# Mutating a minibinder against a DUF4158 domain-containing protein

The starting design is a helical minibinder of 69 residues that rests its second and third helices against a DUF4158 domain-containing protein from Rheinheimera nanhaiensis.

Target sequence: MSAPQVLTLYKRTVSAPQLSTLETKQLSSLSRLTPGDFALLTRRLRFSAAHEHRQLALAVLTDENNRKQPKTPIGFVQ

Starting design: MSELERFLEEVEEKVEKAKKYLSPKELSNMAYDMAWNWADKRAKNIEEAMKIAATASKAVAELLKRILQ

Backbone model:
């Protein structure tokens, strides 16, 4: 997903009218997220308190992004 | 007065002023947004911001239980 798509979907998922500067910077760096990652997040948020949603969301999405390896070209790095 | 206590007074003031325009859900969303902005201003990186915001958001949740009930 693109960074704008991630930011838009994150705002909806955690019910955030605005994002902080550090929040935006972190989310914009998560280039490997898919819509399925947000489906997983939404299910996890159902079992947490509202005041925990943004912290939990950032942690979950960062973990999911970092578990996905970028494709590495065969041989030397491009 | 601590910085957190001063912040919570600001949140309470804004929530009370906005009660006539916003639903309880909208007021809560605004208050948690204020907690994140407050944490962001105090943090050097996202990990620190998440820690500060967790403390501030929990304090906001307790405040909201008192003033929105």

Binder helix 2 follows a target loop, with N29 against target S15 and D33 against P17 and Q18. D33 also forms a salt bridge with target R54, while binder D40 hydrogen-bonds to target S20 and the backbone of L22. Binder Y32 and W36, together with helix 3, cover the target's helical surface around L22, H51, Q55 and L58.

All structures and binding effects here are predictions, as none of these binders has been made or tested. Each trial mutates the parent sequence, meaning the best design so far.

## Trial 1: D33S

What happens when D33, in binder helix 2, becomes serine? Computed binding goes down sharply, and the variant has no reliable docked position. The aspartate lies against target P17 and Q18 and pairs its charge with R54. Serine is shorter and neutral, so it probably cannot replace that support in this sequence.

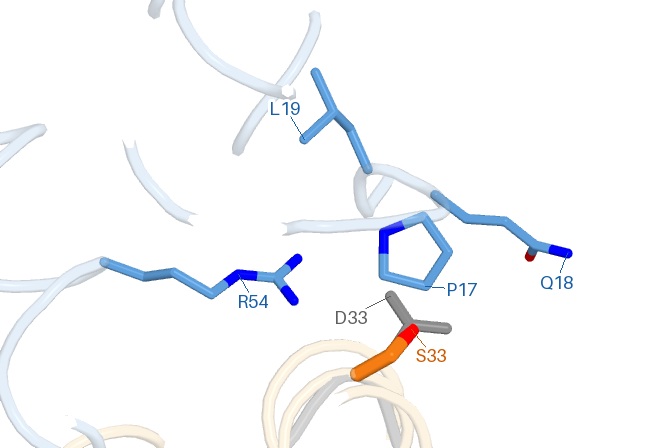
D33S near target P17, Q18, L19 and R54, overlaid on the parent's pose, with the old side chain gray, the new one orange and target residues blue. The close-ups each come from a single predicted structure, whose polar contacts are dashed; a bond that most other predictions lack is treated as absent in the text.

## Trial 2: D40T and A53M

How does the binder fare with D40T in helix 2 and A53M in helix 3? It ranks far lower, and its placement becomes uncertain. Threonine removes the carboxylate that binds target S20 and the L22 backbone. Methionine adds bulk where the backbone of binder A53 hydrogen-bonds to target Q55. Either change could be responsible.

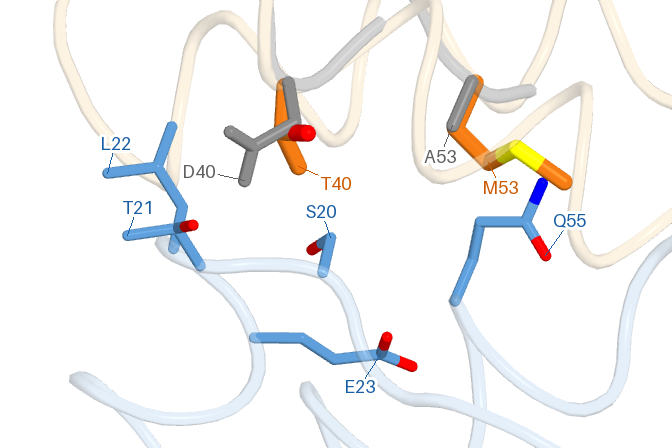
D40T and A53M overlaid on the parent's pose, near target S20, T21, L22, E23 and Q55.

## Trial 3: D40L

What does D40L do by itself? It brings a large predicted loss, with no convincing pose. Leucine resembles aspartate in shape, but its side chain cannot accept hydrogen bonds. Target S20 through L22 therefore seems to need a polar partner at the start of its helix, where backbone NH groups are typically exposed.

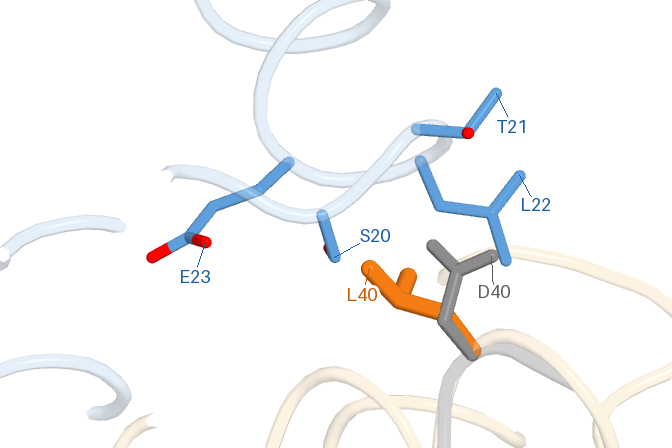
D40L overlaid on the parent's pose, beside target S20, T21, L22 and E23.

## Trial 4: A54S

What follows from adding a hydroxyl to binder helix 3 with A54S? Computed binding goes up, and this variant becomes the parent sequence. The alanine sits against target Q55, whereas the serine only grazes it, and binder M50 now contacts Q55 as well. A small shift in packing may explain the gain, since no new hydrogen bond appears.

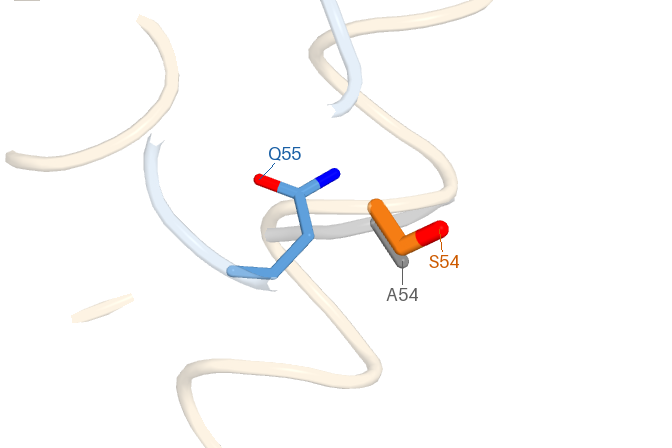
A54S next to target Q55.

## Trial 5: D33R

What if D33R reverses the charge at binder position 33? The predicted effect is strongly negative, and no dependable complex emerges. In the parent, D33 touches target P17 and forms the salt bridge with R54. Arginine would put a long, positive side chain opposite another arginine, making repulsion and crowding plausible causes.

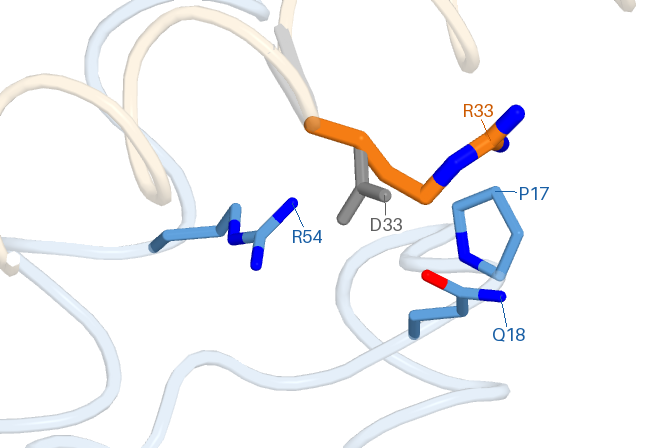
D33R overlaid on the parent's pose, near target P17, Q18 and R54.

## Trial 6: A43S and S57F

How do A43S, in a binder loop, and S57F, in helix 3, work together? The pair ranks far lower and leaves the docking unresolved. A43 only brushes target L22, while S57 lies directly against target H51. A phenyl ring may not fit where the serine does, although the loop mutation cannot be ruled out.

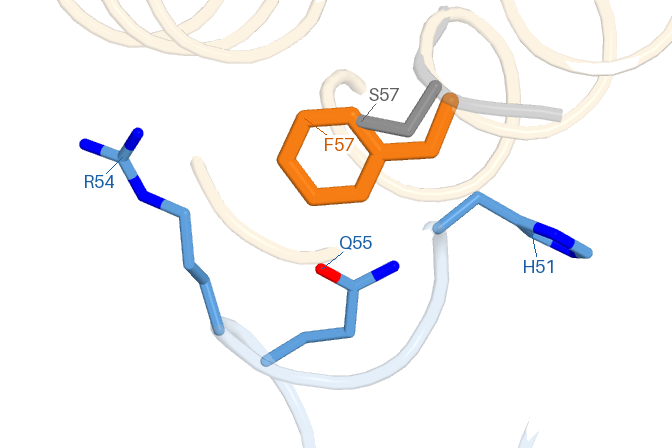
S57F overlaid on the parent's pose, with target H51, R54 and Q55.

## Trial 7: Y32Q

What comes of exchanging the helix 2 tyrosine for glutamine in Y32Q? Computed binding falls steeply. The tyrosine covers target A50 and H51, but glutamine keeps only the H51 contact. A broad, rigid ring apparently suits this patch better than a narrow, flexible amide.

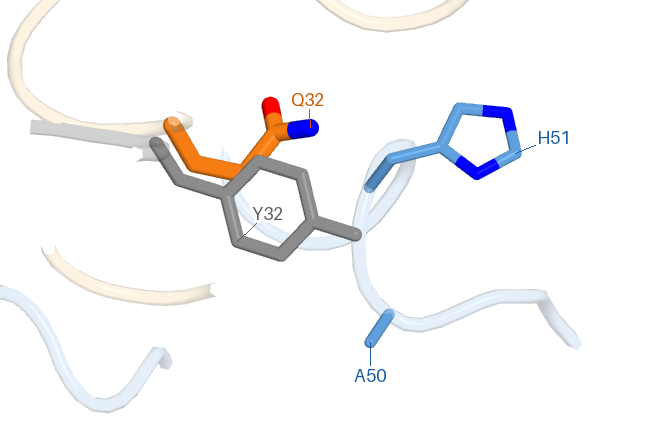
Y32Q beside target A50 and H51.

## Trial 8: N45V

Does N45V, in the loop before binder helix 3, make a difference? It causes a large predicted loss. Both residues make only glancing contact with target L22, so the contacts do not explain it. Asparagine often caps the start of a helix, and losing such a cap might unsettle the binder's own shape.

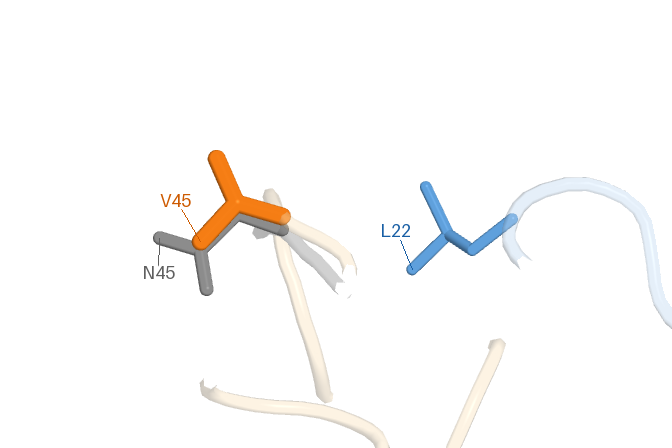
N45V near target L22.

## Trial 9: I46Q

What is the result of making helix 3 more polar with I46Q? The variant ranks far lower. Isoleucine packs against target L22, Q26 and L58. Glutamine keeps L22, reaches target K25 and hydrogen-bonds to Q26, but loses L58.

The interface also rearranges. Binder W36, A49 and M50 come into contact with target L22, while D40 loses its packing against target S20 and L22 and its hydrogen bond to S20. The new polar contact seems a poor exchange for the original fit.

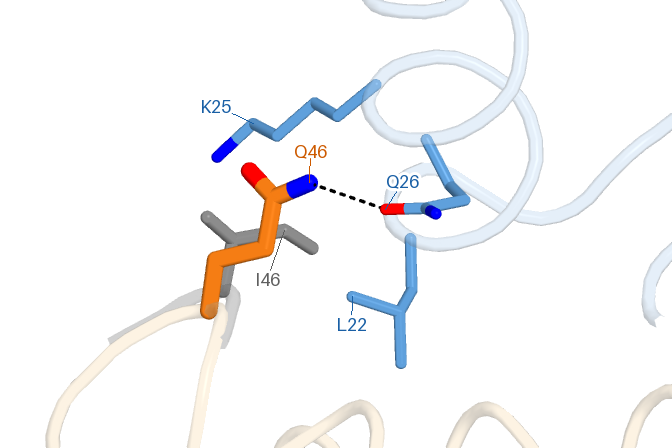
I46Q with target L22, K25 and Q26, the old binder overlaid on the new pose.

## Trial 10: N29T

How does N29T in helix 2 affect the design? Computed binding goes down. In the parent, the asparagine lightly touches target S15 and P17, whereas threonine settles against P17 alone. Closer packing on the proline is not enough, perhaps because the asparagine's amide better suits this loop.

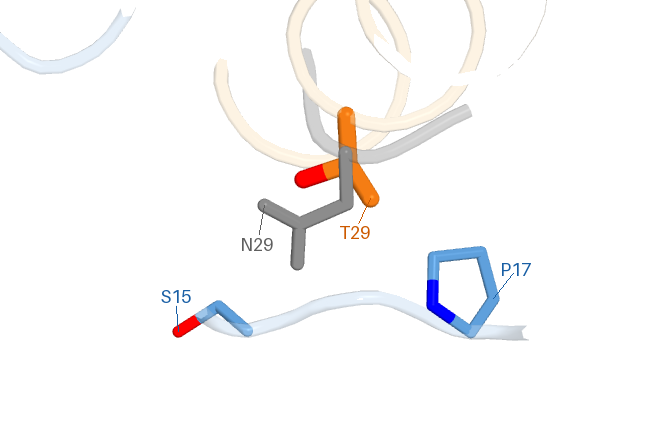
N29T near target S15 and P17.

## Trial 11: A18E

What happens when A18E adds a charge to binder helix 1? The predicted effect is negative. Neither residue makes lasting contact with the target, and binder D33 actually gains a hydrogen bond to target Q18. The cause may lie within the binder, as the interface offers no clear explanation.

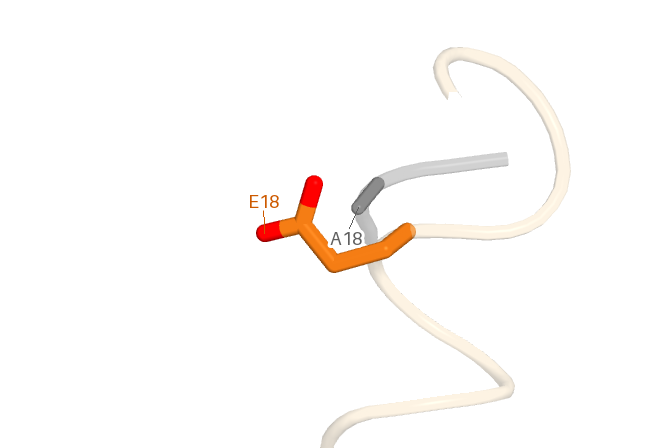
A18E, with no target residue close enough to be drawn.

## Trial 12: K20P and S54A

Where does the binder rank with K20P in a loop and S54A in helix 3? It ranks lower. Binder position 20 stays clear of the target, and position 54 skims target Q55 with either residue. Undoing the earlier gain from serine could account for the result, but the proline may also contribute by restricting the loop.

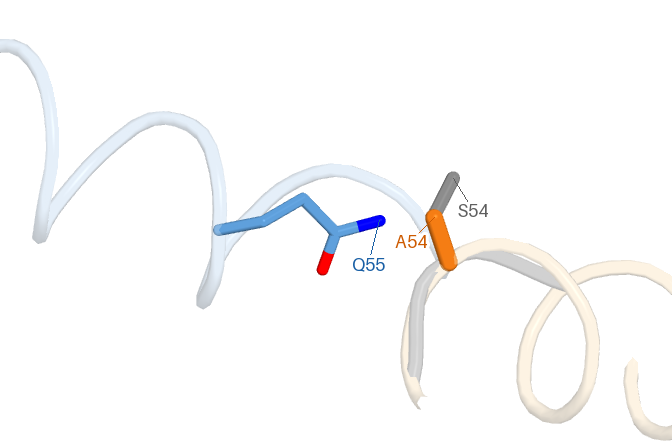
S54A next to target Q55.

## Trial 13: N29L

What does leucine do at binder position 29? N29L gives a predicted loss. It packs against target S15, replacing the asparagine's light contact with both S15 and P17. Like threonine, it favors one of the two residues and lacks the amide, which suggests that extra nonpolar packing is of little use here.

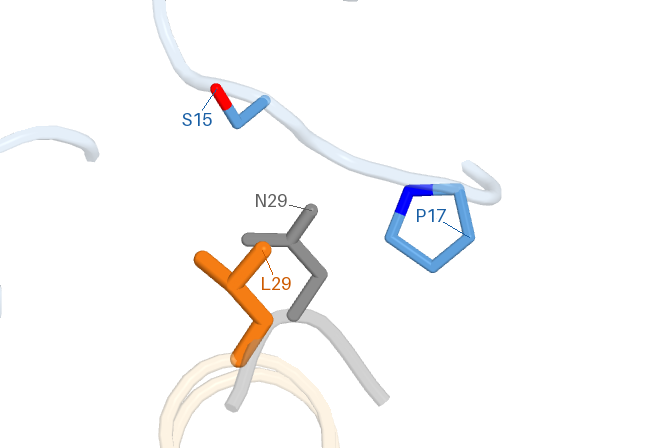
N29L near target S15 and P17.

## Trial 14: D40S and N45I

What is the combined effect of D40S in helix 2 and N45I in the following loop? Computed binding drops heavily, with no trustworthy placement. The parent's D40 hydrogen-bonds to target S20 and the backbone of T21 and L22, a network that serine is probably too short to keep. N45 has only marginal contact with target L22. Single mutations at both positions have already scored badly, so both may contribute.

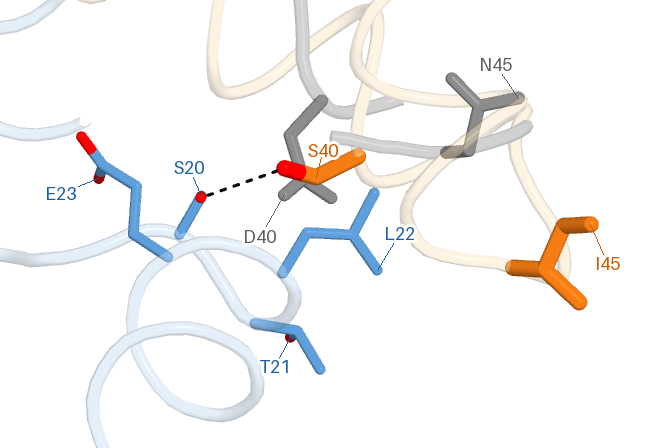
D40S and N45I with target S20, T21, L22 and E23.

## Trial 15: E16R

Does reversing a charge in binder helix 1 with E16R matter? Computed binding is essentially unchanged, and the parent sequence is retained. Neither side chain engages the target consistently, and this position appears to tolerate either charge.

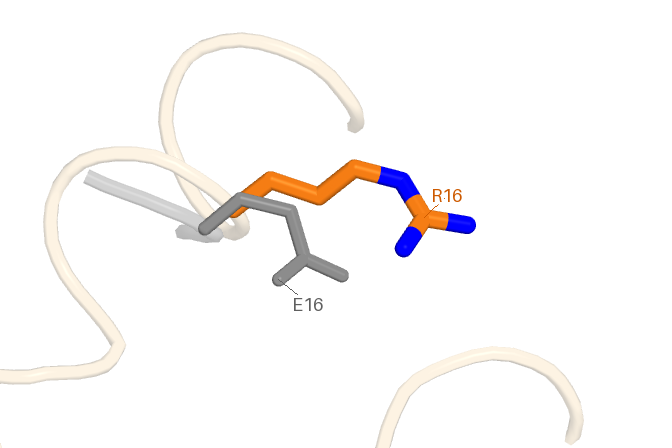
E16R, with no target residue within drawing range.

## Trial 16: M50N

How does the design respond to M50N in helix 3? The predicted loss is large, and the binder has no well-defined position on the target. Methionine stretches across target Q55, L58 and A59. The shorter, polar asparagine probably cannot cover this partly hydrophobic patch.

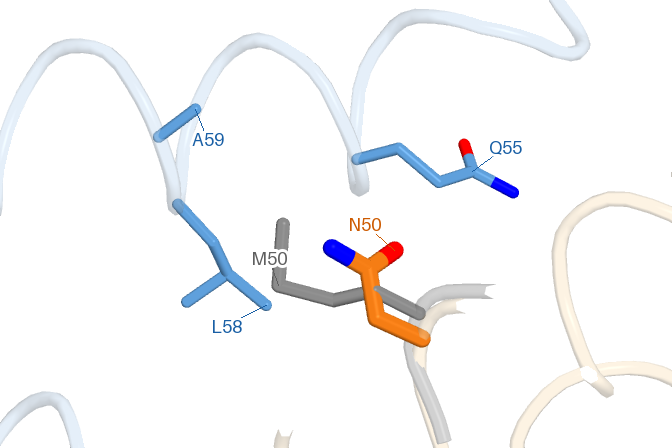
M50N with target Q55, L58 and A59.

## Trial 17: K25L

What about K25L, near the start of binder helix 2? It ranks far lower. The lysine just reaches target S15, and leucine makes no persistent target contact. So faint a contact hardly explains the size of the drop, and the loss of charge or the added exposed hydrophobic surface may play a part.

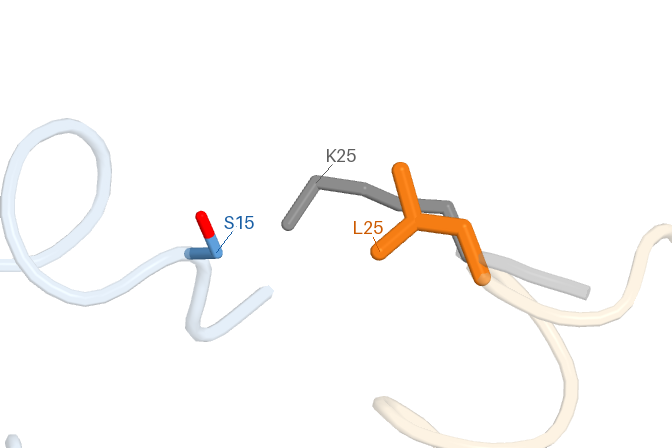
K25L near target S15.

## Trial 18: N37Q

What does lengthening a helix 2 side chain with N37Q do? The predicted effect is positive, and the new parent sequence carries both A54S and N37Q. Asparagine has no stable target contact, but glutamine, one methylene longer, reaches target S20. Binder D33 also gains a hydrogen bond to target Q18. The extra reach is the likelier benefit, since that same bond appears with A18E, which ranks lower.

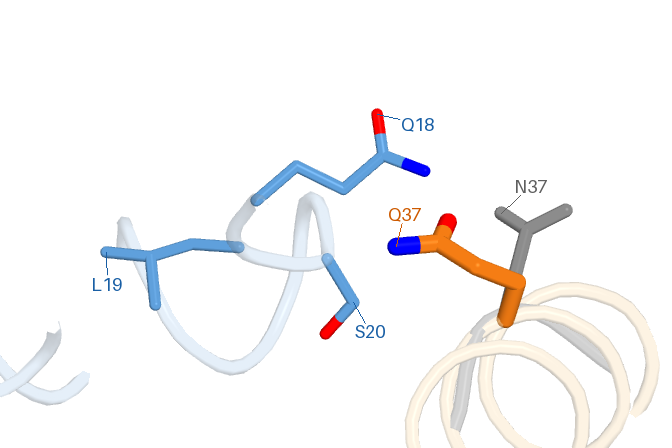
N37Q beside target Q18, L19 and S20.

## Trial 19: E13A and D33S

How does this parent fare with E13A in helix 1 and D33S in helix 2? Computed binding goes up, and both mutations are kept. Binder position 13 remains away from the target. S33 still packs against target P17, and it replaces the R54 salt bridge and the aspartate's Q18 contacts with hydrogen bonds to R54 and the Q18 backbone. Binder Q37 gains a hydrogen bond to the backbone of target L19, and N29 packs against S15.

D33S alone gives a large predicted loss in the starting design, so its surroundings evidently matter. Q37 may supply a hold on the target loop that makes the salt bridge dispensable. However, S54 and A13 also differ from that first trial, and the present gain cannot be assigned to either mutation alone.

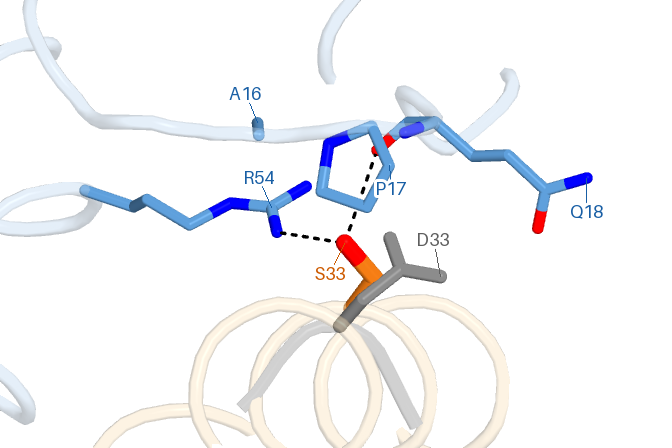
D33S with target A16, P17, Q18 and R54.

## The final design

The best design carries E13A, D33S, N37Q and A54S. It ranks far higher than the starting design, and its interface is predicted with confidence.

Final sequence: MSELERFLEEVEAKVEKAKKYLSPKELSNMAYSMAWQWADKRAKNIEEAMKIASTASKAVAELLKRILQ

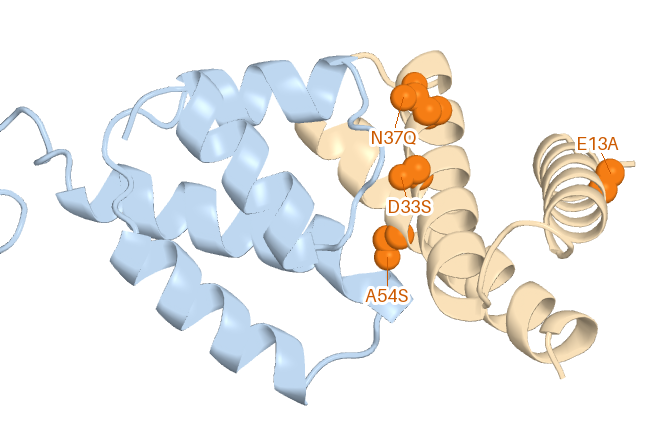
The whole final complex, with the target pale blue, the binder pale orange and the side chains that differ from the start shown as orange spheres.

## What this target wants from a binder

Along the target's stretch from S15 to L22, the predictions favor polar side chains of the right length. Binder D40 holds S20 and the L22 backbone, Q37 reaches L19 and S20, and N29 suits S15 and P17 better than threonine or leucine. Binder position 33 needs a partner for target R54: aspartate in the earlier sequences, or serine in the company of A13, Q37 and S54.

On the target's helices, the predictions favor aromatic and hydrophobic cover. Binder Y32 lies over A50 and H51, I46 against L22 and Q26, and M50 across Q55, L58 and A59. Binder W36 spans E23, R54, Q55 and L58, though no trial probes it. Small serines sit at binder positions 54 and 57, facing target Q55 and H51.

The computed results argue against replacing D40, placing arginine opposite target R54, or putting polar amides at binder positions 32, 46 and 50. Bulk at position 57 is suspect, though it appears only in a double mutant. They also favor keeping binder A18, K25 and N45, where mutations lower predicted binding despite little or no contact with the target.